Mutating a minibinder against the PpiC domain of SurA

The target is the PpiC domain of the chaperone SurA from Pectobacterium atrosepticum.

Target sequence: NDELNLSHILLPLPENPTQQQVDEAENLATSLVKQISEGADFGKLAITYSSDSQALKGGQMGWGKLQEIPTLFAERLTQVQKGQVVGPIRSGVGFHILKVND

Starting binder sequence: MIKKVEAAMEKLKKRYPESKTEKLRRMLKDIVESGEAEILEEVFAELTEDEIEKILERVLKNL

Predicted starting complex, target first:
């Protein structure tokens, strides 16, 4: 009942990134969020740009309980509706983009 | 798409440990065997071997 079906893109940053590396990753993340909002296929963008282990499956993470999702993502996910894209969200490993699937 | 992926994997095997390249190979095999390859094939069809290698390398580095 409290399960979400999610897709995910990770745009990685190294440990101790330069400001240029941060800026470039953030610009790409923002561009991807915009493209997705305009109808671009999340899965194709995940294959093309994501470094996550699920990238080659279009970023599909499947169904998971909200309680089992990292706190960093969960708070943002409670504020959005199905089909909405969330991000970019900065973490120690880079920028994250998420989509709540139906 | 199979030939380009195989060529890219051969190049990665020369540059990375077998433990990582085998994990990537198994991931690709599982995607194909599960029937979930359609989107991957659509994306890779428009790409060169070098572009595919770059995508696969990006995933491999985070395994």
């Amino acid at each position: 009942n409290d399960e979400l079906n999610l897709s995910h893109i990770l745009l990685p940053l190294p440990e101790n990134p330069t400001q240029q590396q941060v800026d470039e990753a953030e610009n790409l993340a923002t561009s991807l969020v915009k493209q997705i909002s305009e109808g671009a296929d999340f899965g194709k963008l995940a294959i093309t740009y994501s470094s996550d282990s699920q990238a080659l499956k279009g970023g599909q993470m499947g169904w998971g309980k909200l309680q089992e999702i990292p706190t960093l993502f969960a708070e943002r996910l409670t504020q959005v509706q199905k089909g909405q894209v969330v991000g970019p969200i900065r973490s120690g490993v880079g920028f994250h983009i998420l989509k709540v699937n139906d | 798409m199979i030939k380009k992926v195989e060529a890219a994997m051969e190049k990665l095997k020369k540059r990375y440990p077998e433990s990582k390249t085998e994990k990537l190979r198994r991931m690709l095999k599982d995607i194909v065997e599960s029937g979930e390859a359609e989107i991957l094939e659509e994306v890779f069809a428009e790409l060169t071997e070098d572009e595919i290698e770059k995508i696969l390398e990006r995933v491999l580095k985070n395994l």

All structures and binding effects described here are computational predictions, and none has been measured in a laboratory.

The first mutant combines V43Y and I55Y. Binder V43, in helix 3, rests against target K44 and I47, while I55, in helix 4, only grazes target I47, T48 and L56. After these mutations, the binder shows a large loss in predicted affinity relative to the starting design. It no longer has a reliable position on the target. The tyrosine rings may be too bulky for these sites, though either alone could be responsible.

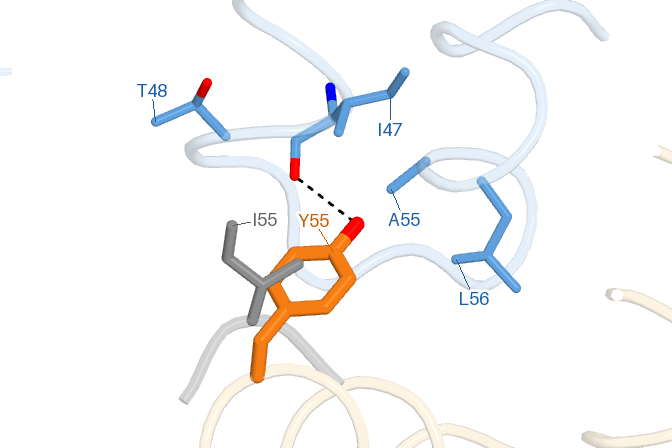
I55Y beside target I47, T48 and L56, with the old side chain in gray, the new one in orange and target residues in blue. Throughout, dashed lines are the polar contacts of just the one model drawn; some don't hold up in repeat predictions, and the text doesn't count them.

The next mutant carries I31M and R58Y. Binder I31, in helix 2, lies against target L56 and K57. R58, in helix 4, hydrogen-bonds to the backbone of target T48 and Y49 and runs along Y49, S50 and S51. If this pair is engineered into the binder, the target is predicted to find it a far looser partner. The bound arrangement becomes uncertain, plausibly because tyrosine cannot reproduce the hydrogen bonding of arginine's guanidinium group.

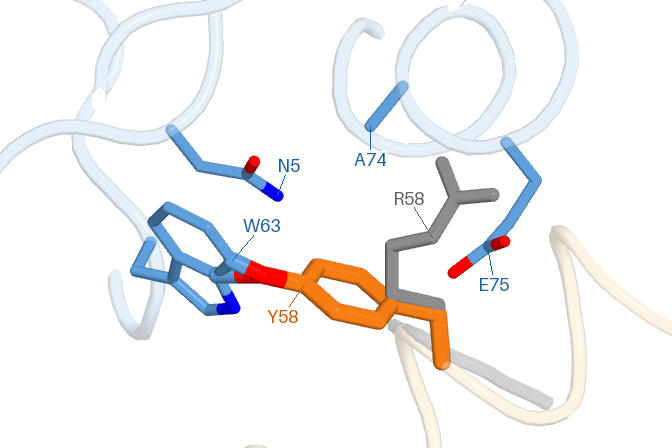
R58Y, with the old binder laid onto the new pose, and target N5, W63, A74 and E75.

L40W and I55N alter binder L40, which reaches from helix 3 to target I47 and L56, and the marginal contact I55. Were the binder to take on both, the expected result would be a severe loss of binding. No dependable complex emerges. Tryptophan may crowd the hydrophobic contact, or polar asparagine may unsettle the packing around helix 4.

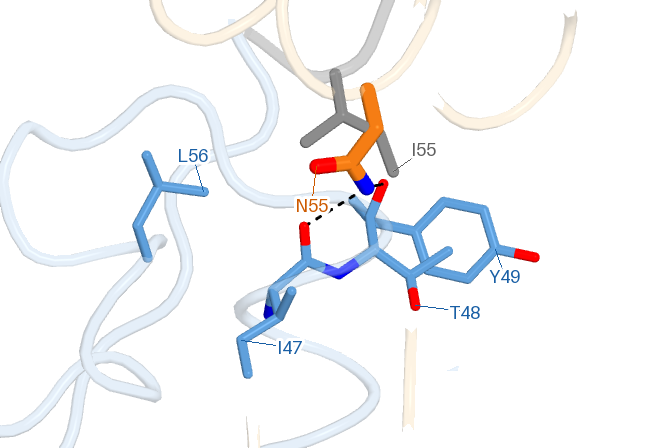
I55N with target I47, T48, Y49 and L56.

R58F and N62S both replace binder side chains that hydrogen-bond to the target backbone, R58 at T48 and Y49, and N62 at S51. The pair greatly weakens predicted binding, leaving the binder's placement unresolved. A likely reason is that the phenylalanine side chain has no hydrogen-bond donor and serine has less reach than asparagine.

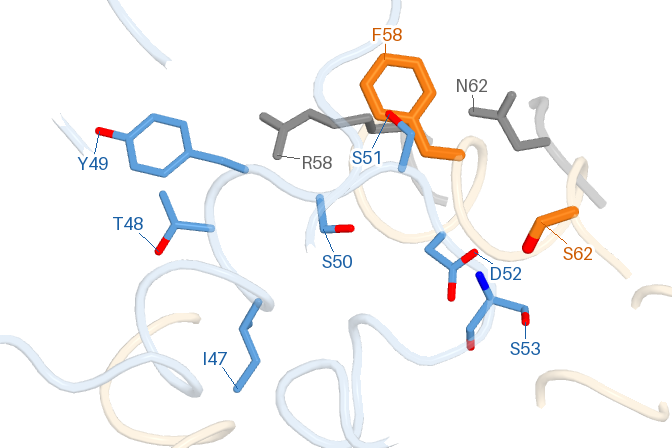
R58F and N62S along target residues I47 to S53.

L56W and V59I enlarge binder L56 and V59, helix 4 residues that both touch the target's own L56. This variant loses affinity in the prediction. Both new side chains still meet that leucine, but binder E42 loses its salt bridge to target K44, and N62 bonds to target S51 without engaging its backbone. Although binder I39 gains contact with target G43, the added bulk seems to shift the binder at the expense of its polar contacts.

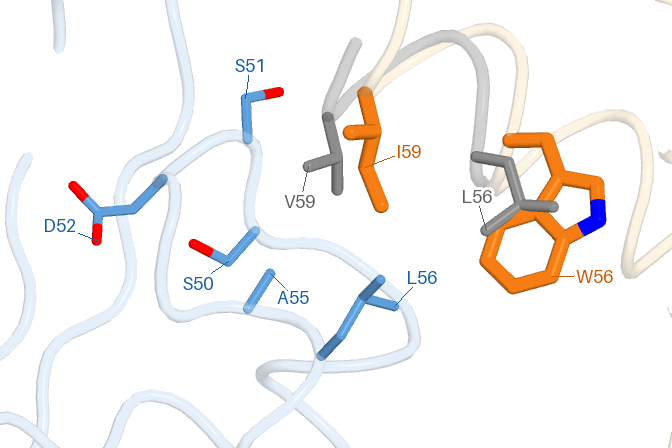
Binder mutations V59I and L56W with target S50, S51, D52, A55 and L56.

E36D and F44W lie in helix 3, where binder E36 brushes target K57 and binder F44 brushes target I47 and L56. Computationally, this mutant binds unfavorably compared with the starting design. D36 makes no lasting contact, and W44 remains peripheral. Binder I39 picks up target G43, while E42 stops packing against target K44, so a small displacement of the helix may explain the loss.

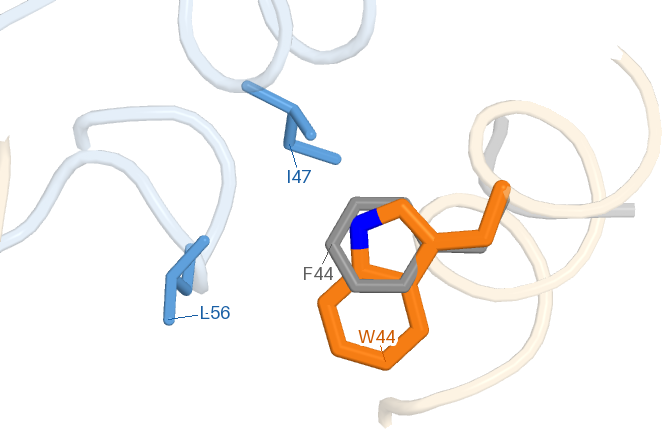
F44W with target I47 and L56.

M27Y changes a helix 2 residue that skims target S53 and L56, and R58T replaces the arginine bonded to the target backbone. After these mutations, the binder shows a steep drop in computed affinity. Its contacts cannot be assigned with confidence, but threonine is probably too short to span the gap that arginine crosses.

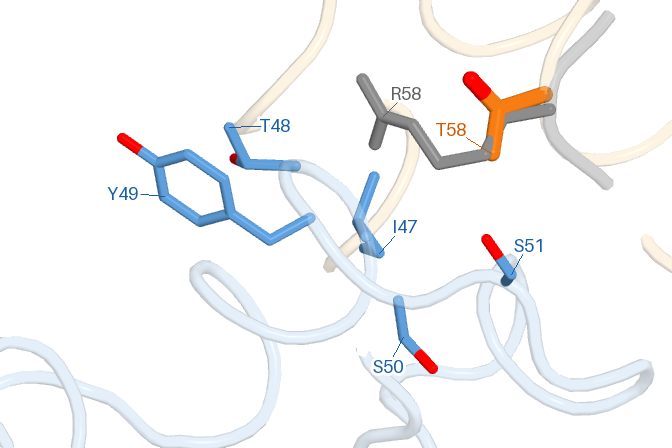
R58T with target residues I47 to S51.

E42Q and F44L change binder E42, which packs and pairs its charge with target K44, and F44, on the fringe of target I47 and L56. With both engineered in, the target is expected to find the binder a looser partner. Q42 only grazes K44, L44 has no stable contact, and binder L56 no longer packs against target L56. Glutamine keeps glutamate's shape without its charge, so the missing salt bridge is a likely contributor.

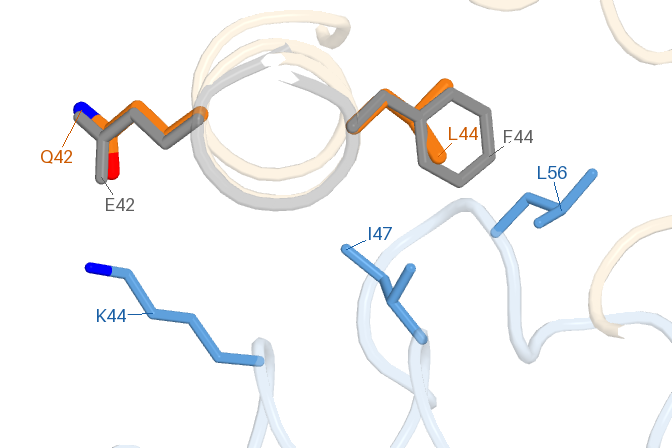
E42Q and F44L with target K44, I47 and L56.

I31D and V43F replace binder I31, next to target L56 and K57, and V43, next to target K44 and I47. Were the binder to adopt them, the result would be a large loss of predicted binding. The model finds no convincing way to dock it. Burying aspartate against leucine would be costly, and, as with V43Y, an aromatic ring may not fit at position 43.

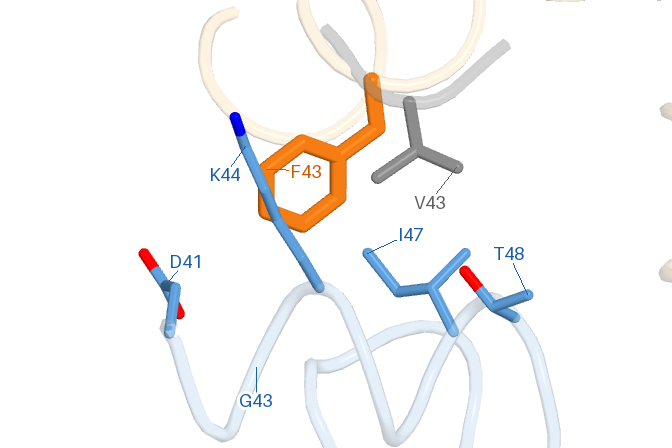
V43F with target D41, G43, K44, I47 and T48.

I39Y changes a helix 3 residue lying on target K44 and I47, and R58Y again replaces the arginine at target T48 and Y49. Together they sharply weaken modelled binding, and no trustworthy complex results. Every mutant so far that lacks R58 has behaved this way, which points to the arginine, although it has not been changed alone.

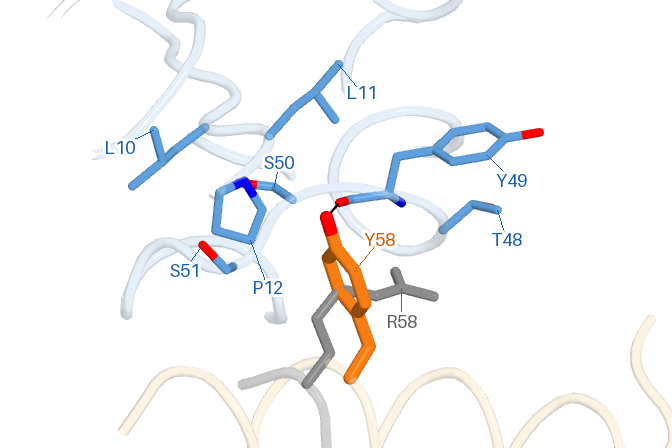
R58Y with target L10 to P12 and T48 to S51.

R26Q and V59Q are also made in the starting design. Binder R26, in helix 2, has no lasting target contact, and V59 touches target L56. This variant gains predicted affinity and becomes the best design so far. Q59 keeps the leucine contact and adds a hydrogen bond to the backbone of target D52, while binder L28 and L56 ease away from target L56. Glutamine probably suits this site because its methylene groups cover the leucine while its amide reaches the loop, though R26Q may also contribute.

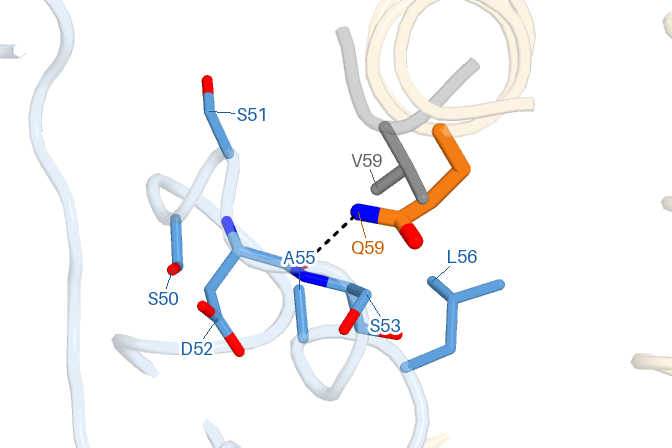
V59Q with target S50 to S53, A55 and L56.

I31M and I39E are added to that design, in which binder I31 meets target L56 and K57, and I39 meets target G43, K44 and I47. Computationally, the mutant binds favorably compared with the best design so far, and both mutations are kept. The new side chains retain those contacts, and binder L40 now settles against target L56. E39 lies near the like charge of target D41, so the contacts do not fully explain the gain. Flexible methionine may allow closer seating, and its acceptance here suggests that R58Y was the liability in their earlier pairing.

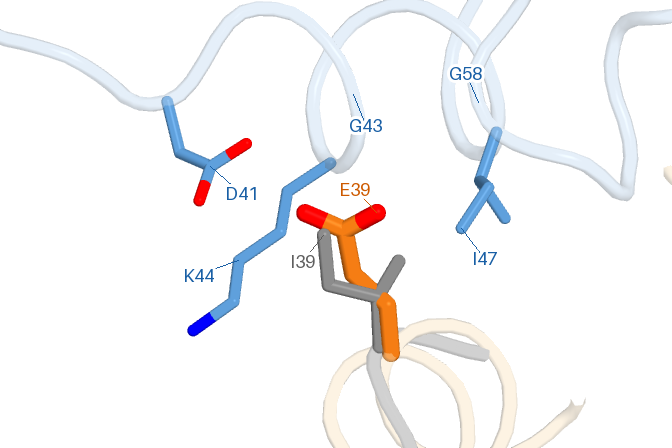
I39E with target D41, G43, K44 and I47.

E6R changes a helix 1 residue with no stable target contact, and L28I a helix 2 residue that now only skims target L56. After these mutations, the binder shows roughly the same predicted affinity as the best design so far, and neither is kept. I28 presses on target L56 and binder R58 gains a backbone hydrogen bond at target Y49. However, binder E36 loses a salt bridge to target K57, and E39 withdraws from target G43 and K44. The gains and losses appear to cancel.

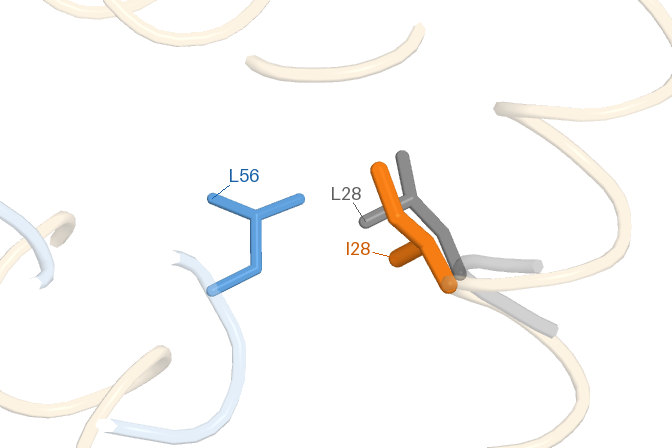
L28I with target L56.

E42L and N62E replace binder E42, the salt-bridge partner of target K44, and N62, which bonds to the backbone of target S51 and rests on S53. If both are introduced, the target is predicted to find the binder a looser partner. L42 makes no persistent contact, and E62 hardly reaches S51. Binder E46 takes over the salt bridge, while E39 loses its packing with K44. Either mutation could be costly, since leucine has no charge and a glutamate side chain cannot donate a hydrogen bond to a backbone carbonyl.

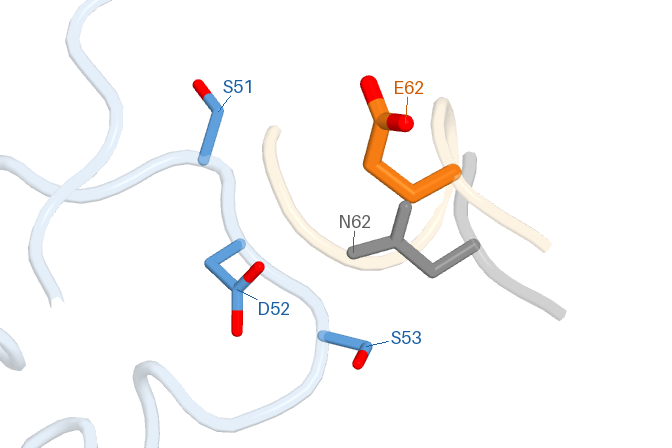
N62E with target S51, D52 and S53.

I2M lies in the binder's N-terminal loop and E38G in helix 3, and neither original residue holds on to the target. Were the binder to take on both, the computed result would be a slight improvement in binding, so they are carried forward. M2 and G38 make no regular target contact either, and the interface offers no explanation for this small gain.

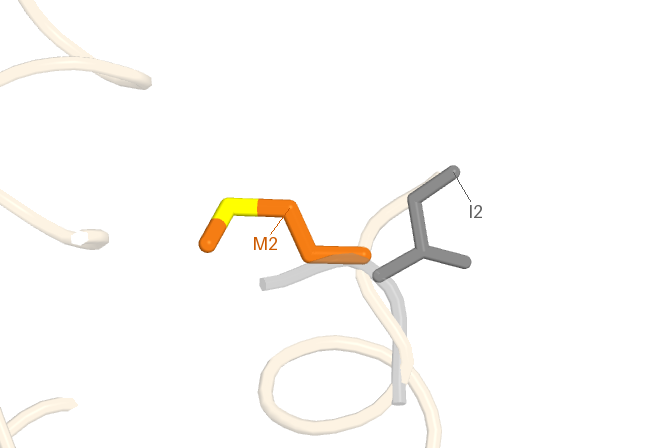
I2M, with no target residue close enough to be drawn.

R58L and N62L place leucines in helix 4. At this stage binder R58 bonds to the backbone of target T48 and S50 and leans on Y49, while N62 bonds to target S51 and touches S53. The mutations greatly weaken predicted binding. L58 merely brushes target S50 and S51, and L62 lies against D52 and S53. Nonpolar contact apparently cannot replace hydrogen bonds along this stretch of backbone.

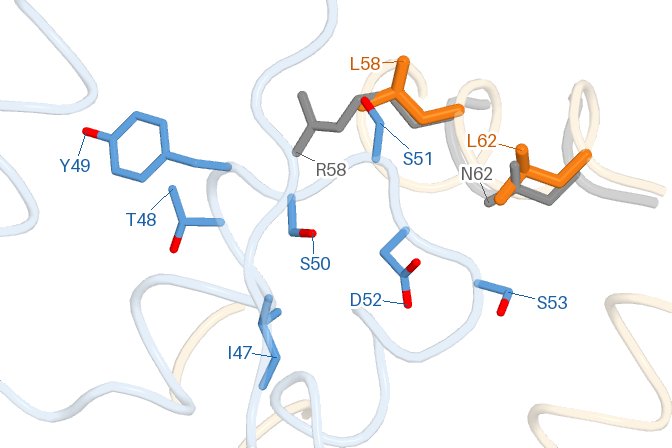
R58L and N62L along target residues I47 to S53.

L40I and Q59Y alter binder L40, which covers target I47 and L56, and Q59, which bonds to the backbone of target D52 and touches L56. This variant loses affinity in the model. Both new residues keep the hydrophobic contacts, but the bond to D52 disappears. Binder M27 gains contact with target L56 and K57, and R58 bonds to the backbone of target I47, whereas M31 leaves target L56 and N62 leaves S53. The result fits the idea that the glutamine amide matters, although L40I may share the blame.

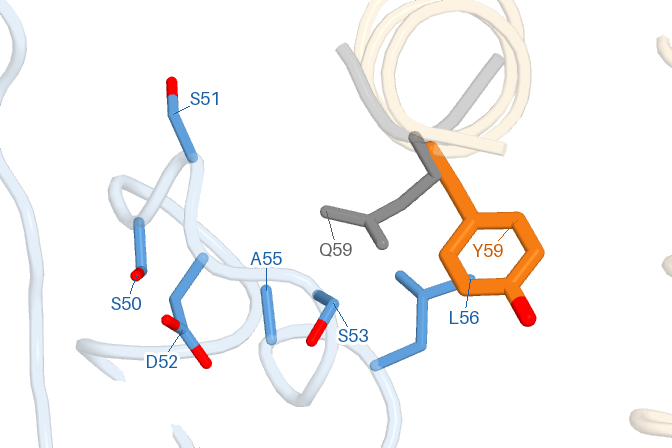
Q59Y with target S50 to S53, A55 and L56.

The best design overall carries I2M, R26Q, I31M, E38G, I39E and V59Q. It is predicted to bind far better than the starting design, with a confidently modelled interface.

Final binder sequence: MMKKVEAAMEKLKKRYPESKTEKLRQMLKDMVESGEAGELEEVFAELTEDEIEKILERQLKNL

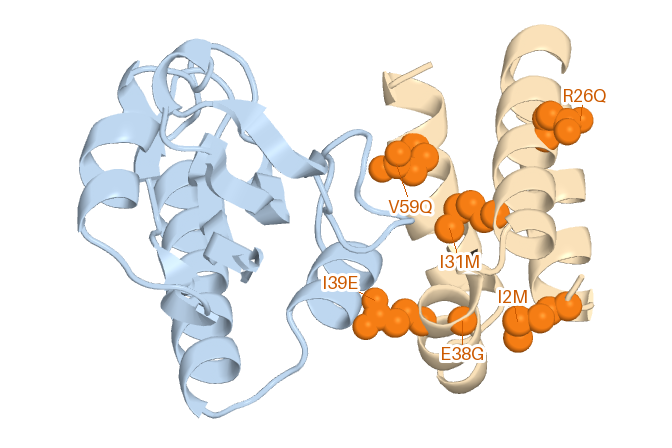
The final complex, with the target in pale blue, the binder in pale orange and side chains that differ from the start as orange spheres.

For this target, the predictions favor a binder that covers target I47 and L56 with aliphatic side chains of moderate size, here M31, L40 and V43. They also favor a carboxylate, E42, opposite target K44, and hydrogen-bond donors on helix 4, namely R58, Q59 and N62, facing the target backbone from T48 to D52. Glutamate is accommodated at binder position 39 despite the nearby target D41. Because the mutations come in pairs, each assignment is an inference, with the most consistent support for keeping R58. The predictions disfavor mutants that put aromatic rings at binder positions 40, 43, 56, 58 or 59, remove the charge at 42, or replace the backbone-binding side chains with ones that cannot make the same hydrogen bonds.